Reshaping a nanobody against an SMI1/KNR4 family protein

Charged and oily groups ask different things of a binder. Carboxylates are costly to bury without a polar partner, while hydrophobic side chains favor close cover from water. This site, on an SMI1/KNR4 family protein from Sandarakinorhabdus limnophila, mixes both across helix, strand and loop. All structures and binding effects described here were computed, and none was measured in a laboratory.

Target sequence: MAESELESTEGRLETRLPAEYREAVLQFGLPRPTSALLEAIVDQELRLRDVSDFLSPSEIVSVTEDWRELVLPEQFVAFATDCMGNLFCFPKNSEASDELPVYYFNHDSGAVDKIASTSSQWIDEFCSVTPN

Starting nanobody: EVQLVESGGGLVQPGGSLRLSCAASGRTGLILEIGWFRQAPGQEREFVALIRWFGGGTDYSDSAKGRFTISRDNAKNTVYLQMNSLKPEDTGVYFCAAKLPLRDDFDYWGQGTQVTVSS

Predicted complex (target, then binder):
Amino acid sequence: MAESELESTEGRLETRLPAEYREAVLQFGLPRPTSALLEAIVDQELRLRDVSDFLSPSEIVSVTEDWRELVLPEQFVAFATDCMGNLFCFPKNSEASDELPVYYFNHDSGAVDKIASTSSQWIDEFCSVTPN
Amino acid sequence: EVQLVESGGGLVQPGGSLRLSCAASGRTGLILEIGWFRQAPGQEREFVALIRWFGGGTDYSDSAKGRFTISRDNAKNTVYLQMNSLKPEDTGVYFCAAKLPLRDDFDYWGQGTQVTVSS
Repeated sequence: MAESELESTEGRLETRLPAEYREAVLQFGLPRPTSALLEAIVDQELRLRDVSDFLSPSEIVSVTEDWRELVLPEQFVAFATDCMGNLFCFPKNSEASDELPVYYFNHDSGAVDKIASTSSQWIDEFCSVTPN
Repeated sequence: EVQLVESGGGLVQPGGSLRLSCAASGRTGLILEIGWFRQAPGQEREFVALIRWFGGGTDYSDSAKGRFTISRDNAKNTVYLQMNSLKPEDTGVYFCAAKLPLRDDFDYWGQGTQVTVSS
């Protein structure tokens, strides 16, 4: 994944992704969650929800734009999904802010829940879960 | 407003292989699942396989298990059905279909591609 792809996505959506998310994606790539990892999240009663896929830069654009035309509020940018297609989102941000909350959008109910106060906290917790 | 186009059908001998493609266009950001279905002459359309658009979870009919593999090209809006060890009873028109949010069923269908397994 190239930095130019992320910049194109940010330009298209007129937003900035959080710095720690950008760093994680550019340096290491975020891994696709395994079923063992997701079971650990449930077994340890973590509040991370079941991420099943991180969106590529082009998918961030297409998912965000298409869902905004249906039910997703304009202030949200989708960056990941669960296995049911519900969306993990950052709020739209026009400044270089490092700490954005993480929201979960349930496409059946239309509910939007804040699931982490900062993106760095969410990323750190997700990346540190140890499957057993 | 999703459009689906199947391709890759044809005539093949028993025991042969084919790879079907389902190219999606339009509002592809809304796709939750893609399924393959088939219909033989005089028969009802039947489920073959499905894949979750994100996460990659798959499911297969009993007749497809072990012989068919559904997959998605992450760089393209395209789903594949690899069909191996084909039998005459696999003959039919194969359709791909998309499931979108707020609906309980597959609502968008392709035109179908003919698969004929004959000696």

Numbering is sequential along each chain and follows no antibody scheme. Target residues are labelled as such, and all others belong to the nanobody, whose binding loops are CDR1, CDR2 and CDR3.

Step 1. The first replacement was R27K in CDR1. The arginine had formed a salt bridge with target E69, rested against target D66 and hydrogen-bonded to its backbone. The modelled interface improved, making this the best design so far. Lysine kept the salt bridge and packing but lost the hydrogen bond, and L30 left target L70. A positive charge seems to suit this acidic helix, though the contacts do not explain the gain.

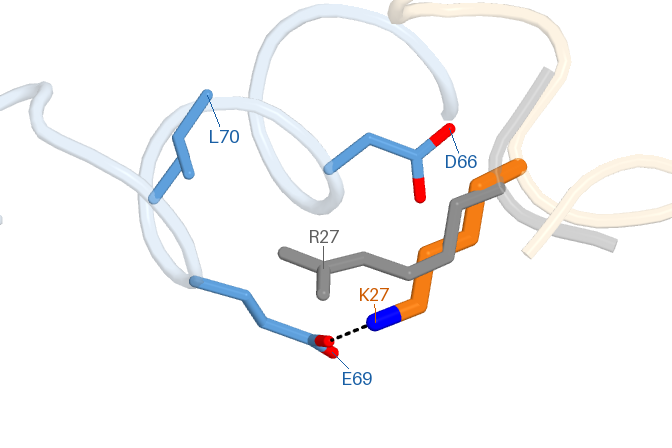
R27K near target D66, E69 and L70, with the old side chain gray, the new one orange and target residues blue. Here and below, any dashes link polar atoms that lie close in one sampled model; some don't hold up in repeat predictions, and the text doesn't count them.

Step 2. G29Y and L30Y in CDR1 were combined with L102Y in CDR3. The backbone of G29 had hydrogen-bonded to target D66 and W67, L30 had packed against both, and L102 had met target L70. The modelled interaction became far weaker, and no reliable pose emerged. Three bulky rings may have crowded the helix.

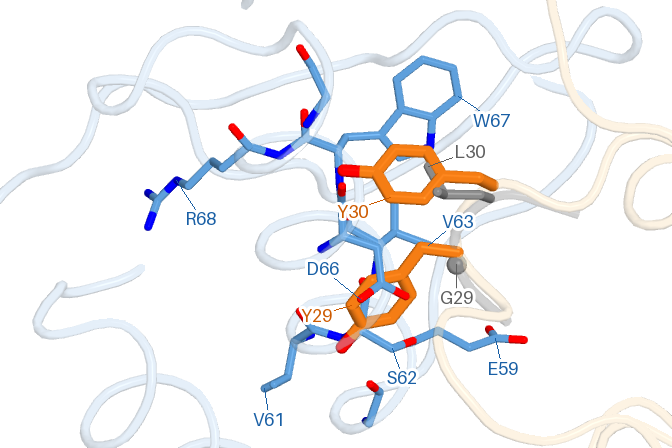
G29Y and L30Y, overlaid on the earlier pose, near target D66, W67 and L70.

Step 3. Next came L30M, R52E in CDR2, and L102I. The leucines had covered target D66, W67 and L70, while R52 only grazed target C83 and M84. The modelled interface deteriorated sharply, leaving the binder's placement uncertain. Glutamate may have been unwelcome on an acidic surface, although either leucine replacement could also have disturbed the fit.

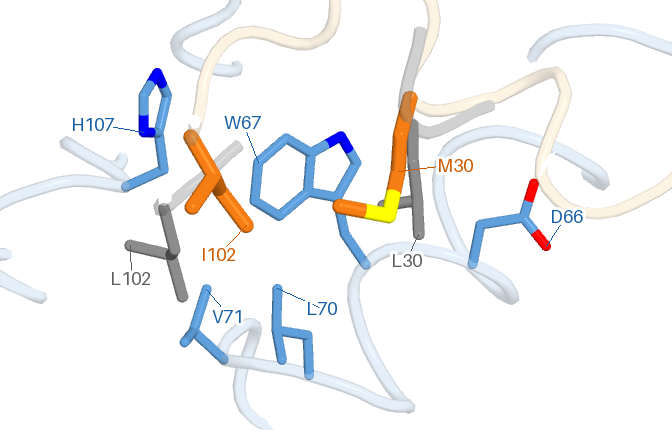
L30M and L102I near target D66, W67 and L70.

Step 4. This variant carried L32F in CDR1, R52Y, F54H in CDR2, and L102G. L32 had brushed target M84, G85 and H107, and R52 target C83 and M84. F54 had lain against target D53, L55 and T81, and L102 against target L70. The modelled interaction got stronger, and all four replacements were carried forward. F32 packed on target C83, M84 and G85, and H54 on target L55 and E59, while Y52 and G102 made little contact. L30 regained target L70, P101 shifted from it toward target G85, and N74 hydrogen-bonded to target E59. Fuller packing around target M84 and a polar ring beside the glutamate may have helped, but neither was tested alone.

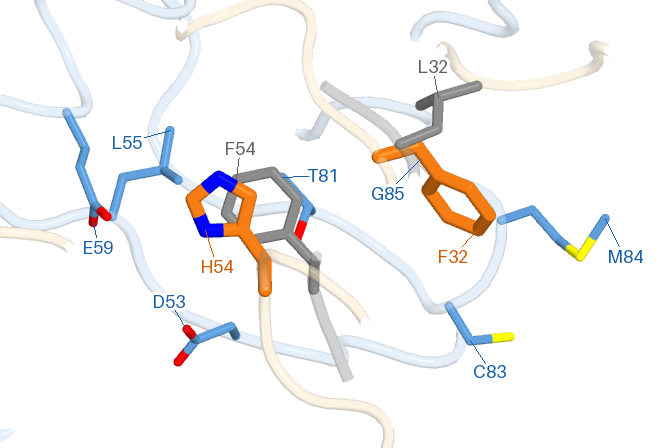
F54H and L32F near target L55, E59, C83, M84 and G85.

Step 5. L30D and G55P accompanied P101A and G102W. L30 had packed against target D66, W67 and L70, and P101 in CDR3 against target W67, G85 and H107. G55 in CDR2 had skimmed target S52 and D53, and G102 target H107 and D108. A much weaker modelled interaction resulted, with no dependable pose. Aspartate might have repelled target D66, and proline might have distorted CDR2.

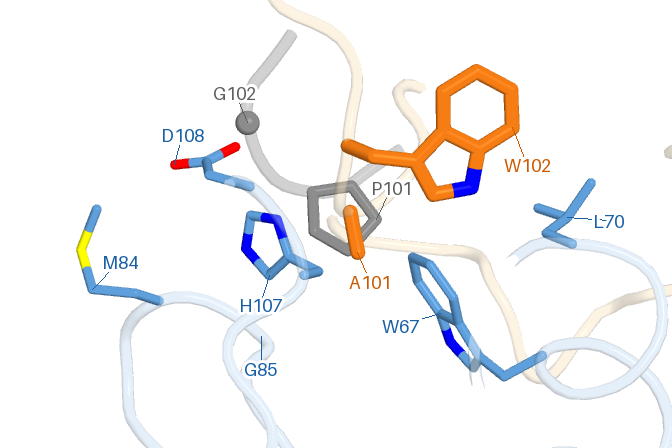
P101A and G102W, overlaid on the earlier pose, near target W67, G85 and H107.

Step 6. The replacements were K27Q, H54D, G56Y and G102S. K27 had paired with target E69 and H54 had contacted target L55 and E59, whereas the glycines contributed little contact. The modelled interface deteriorated greatly, and its geometry could not be trusted. Removing a positive charge while adding a negative one probably suited this acidic site poorly.

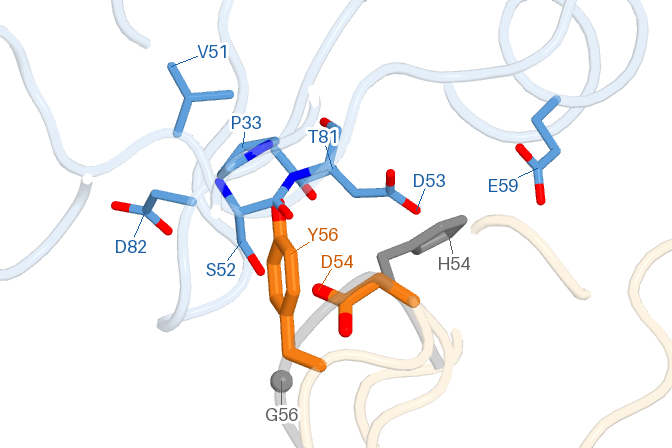
H54D and G56Y, overlaid on the earlier pose, near target D53, E59 and T81.

Step 7. T28R in CDR1 joined L30F and P101T. T28 had only brushed target D66, while L30 and P101 both packed against target W67 and its surroundings. The modelled interaction weakened severely, without a credible pose. Changing both residues beside the tryptophan may have spoiled the fit, and the added positive charge did not rescue it.

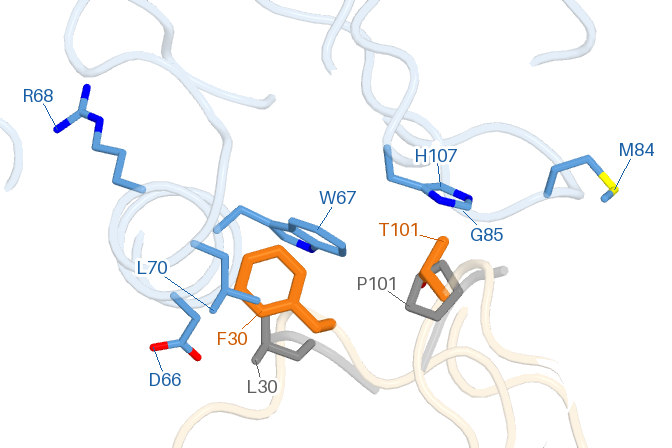
L30F and P101T, overlaid on the earlier pose, near target D66, W67 and L70.

Step 8. K27R, F32L and G102L restored starting residues, alongside P101A. K27 had bridged to target E69, F32 had covered target C83, M84 and G85, and P101 had met target W67, G85 and H107, with G102 lightly touching target H107 and D108. The modelled interface deteriorated. R27 recovered its backbone hydrogen bond and L102 packed on target L70, V71 and H107. However, L32 merely grazed target G85, A101 kept only target W67, and H54 traded target L55 for a hydrogen bond to target D53. Thinner packing around target G85 may have outweighed the gains.

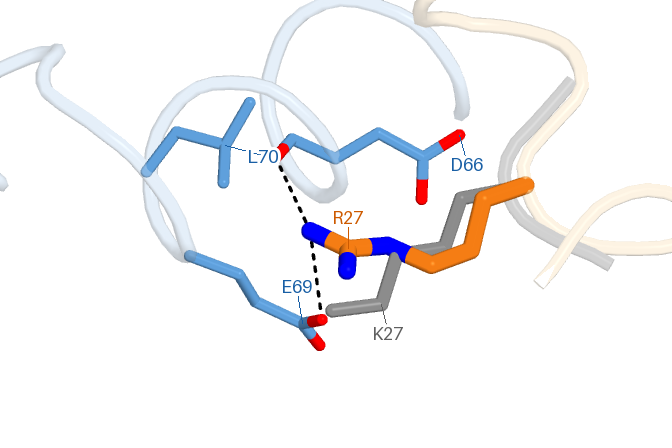
K27R near target D66, E69 and L70.

Step 9. G29A and G55S were tried with P101V and G102L. G29 had made backbone hydrogen bonds to target D66 and W67, and P101 had packed on target W67, G85 and H107. The other two glycines made only glancing contact. The modelled interaction was far weaker, and no pose was convincing. Even small side chains can block backbone shapes that glycine permits, which may have mattered at 29 or 55.

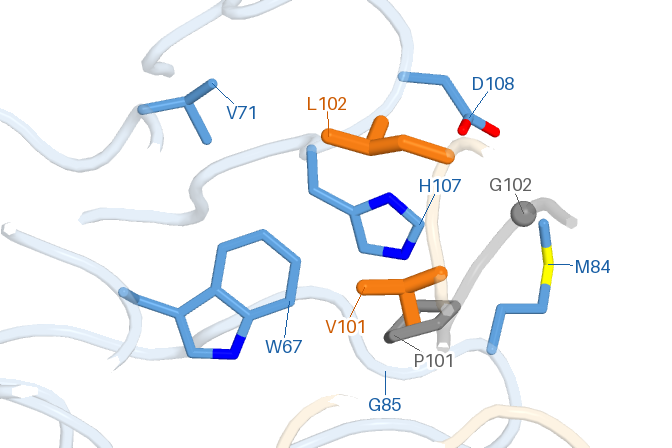
P101V and G102L near target W67, G85 and H107.

Step 10. This set comprised T28S, L30S, H54D and P101I. T28 had grazed target D66, L30 and P101 had flanked target W67, and H54 had lain against target L55 and E59. The modelled interface deteriorated heavily, with no settled pose. Aspartate near target E59 was again a suspect, as was losing the proline ring.

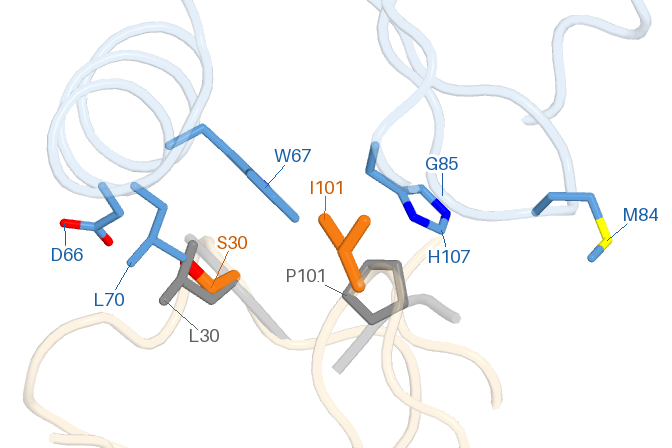
P101I and L30S, overlaid on the earlier pose, near target D66, W67 and L70.

Step 11. T28R, G29H and F32Q changed CDR1, and G55H changed CDR2. G29 had hydrogen-bonded to target D66 and W67, and F32 had covered target C83, M84 and G85. T28 and G55 had lightly touched the target. Once modelled, the interaction was much weaker and its arrangement unresolved. Histidines may have been too large for the glycine positions, and glutamine offered less hydrophobic cover.

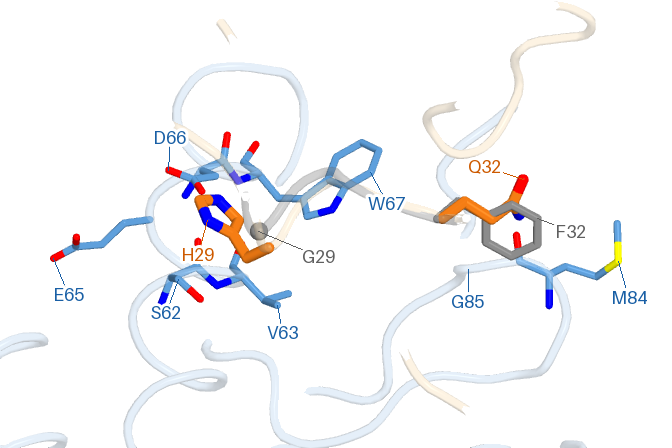
G29H and F32Q, overlaid on the earlier pose, near target D66, W67 and M84.

Step 12. F32W was combined with G55D, P101L and G102P. F32 and P101 had packed around target G85, while G55 skimmed target S52 and D53, and G102 target H107 and D108. The modelled interface suffered a large deterioration, yielding no reliable pose. Crowding near target G85 or repulsion from target D53 could have been responsible.

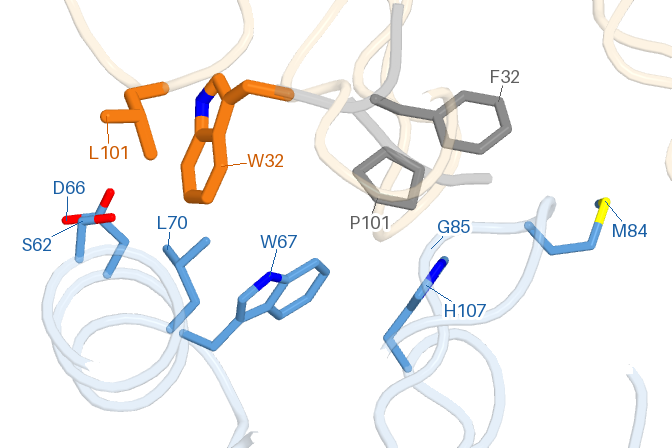
F32W and P101L near target W67, M84 and G85.

Step 13. L30S and F32L came with D105E in CDR3. L30 had packed on target D66, W67 and L70, and F32 on target C83, M84 and G85, while D105 had no lasting contact. The modelled interaction strengthened, and this became the best design so far. S30 lay against target D66 with a backbone hydrogen bond to it, L32 packed on target W67, G85 and H107, and E105 still made no stable contact. Y52 reached target M84, L100 reached target L70, and G57 bonded backbone to backbone with target C83. N74 lost its hydrogen bond, and P101 left target G85 and H107. L30S and F32L had each appeared in weaker variants, so the benefit probably depended on the loops resettling together.

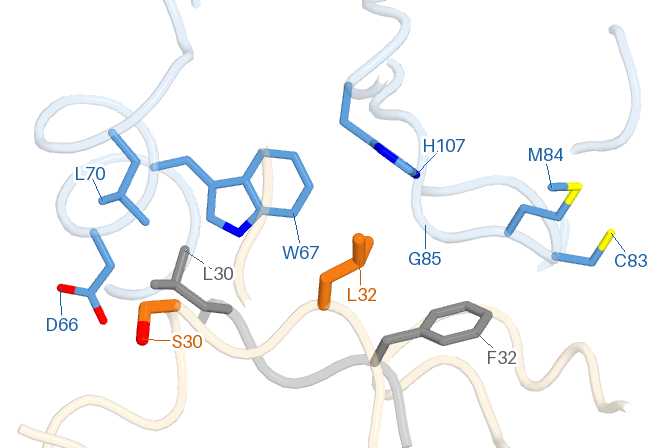
F32L and L30S near target D66, W67, G85 and H107.

Step 14. S30N and L32F were paired with G55Y and G57L. S30 had bonded to target D66, and L32 had packed on target W67, G85 and H107. The backbones of G55 and G57 had hydrogen-bonded to target T81 and C83, respectively. The modelled interface deteriorated drastically, and the pose became uncertain. Large side chains may have blocked the close backbone approach of CDR2.

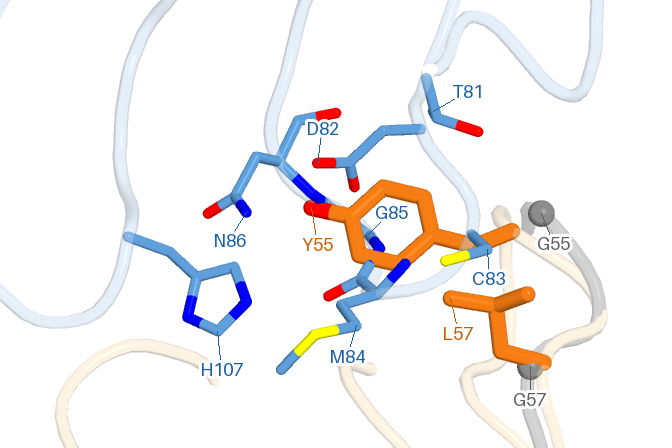
G55Y and G57L, overlaid on the earlier pose, near target T81, D82 and C83.

Step 15. L32F was tested with H54M and L100M. L32 had contacted target W67, G85 and H107, H54 target L55, E59, V63 and T81, and L100 target L70. The modelled interaction became far weaker. The binder took a different pose, with F32 on target D66, W67 and L70, M54 near target W67, G85 and F105, and M100 without stable contact. Phenylalanine at 32 had been part of the gain in step 4, so its effect apparently depended on the surrounding residues.

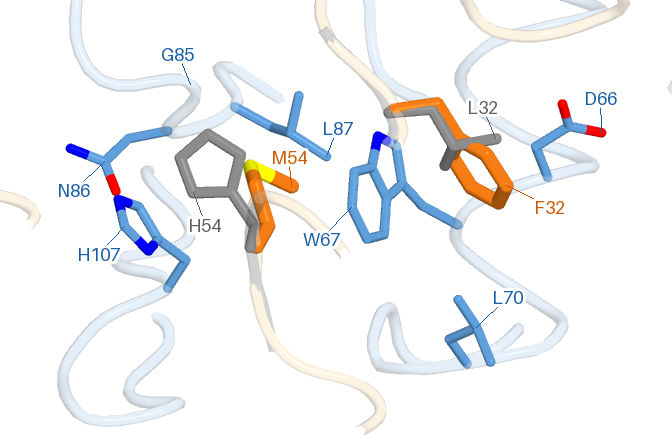
H54M and L32F near target W67, L70 and G85, with the old binder overlaid on the new pose.

The best design overall came from step 13. It carried R27K, L30S, R52Y, F54H, L102G and D105E, and its confidently modelled interface was far better than the starting one.

Final nanobody: EVQLVESGGGLVQPGGSLRLSCAASGKTGSILEIGWFRQAPGQEREFVALIYWHGGGTDYSDSAKGRFTISRDNAKNTVYLQMNSLKPEDTGVYFCAAKLPGRDEFDYWGQGTQVTVSS

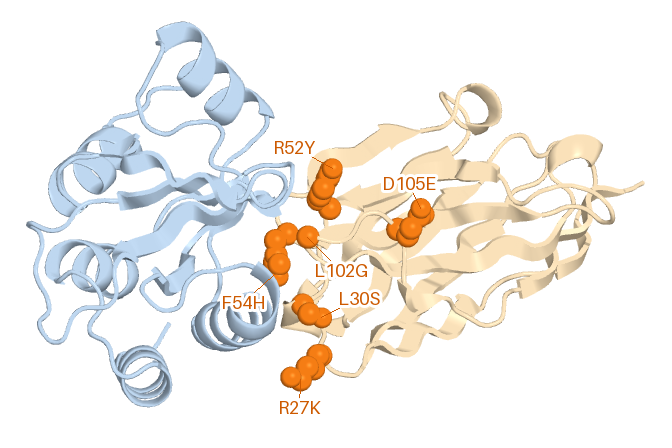
The final complex, with the target pale blue, the binder pale orange and side chains that differ from the start as orange spheres.

Along the target helix, the predictions favored a positive charge at 27 for target E69, with G29 and a small S30 making backbone hydrogen bonds around target D66. Nonpolar L32, L100 and P101 together covered target W67, L70, V71 and H107. In CDR2, they favored Y52 against target C83 and M84, a polar ring at 54 beside target L55 and E59, and glycines at 55 and 57 for backbone bonds to target T81 and C83. Framework R72 added a salt bridge to target D53.

The predictions disfavored new acidic side chains facing the site, and every variant that replaced G29, G55 or P101 fared worse. Those replacements always came in groups, so these cautions are inferences about individual positions.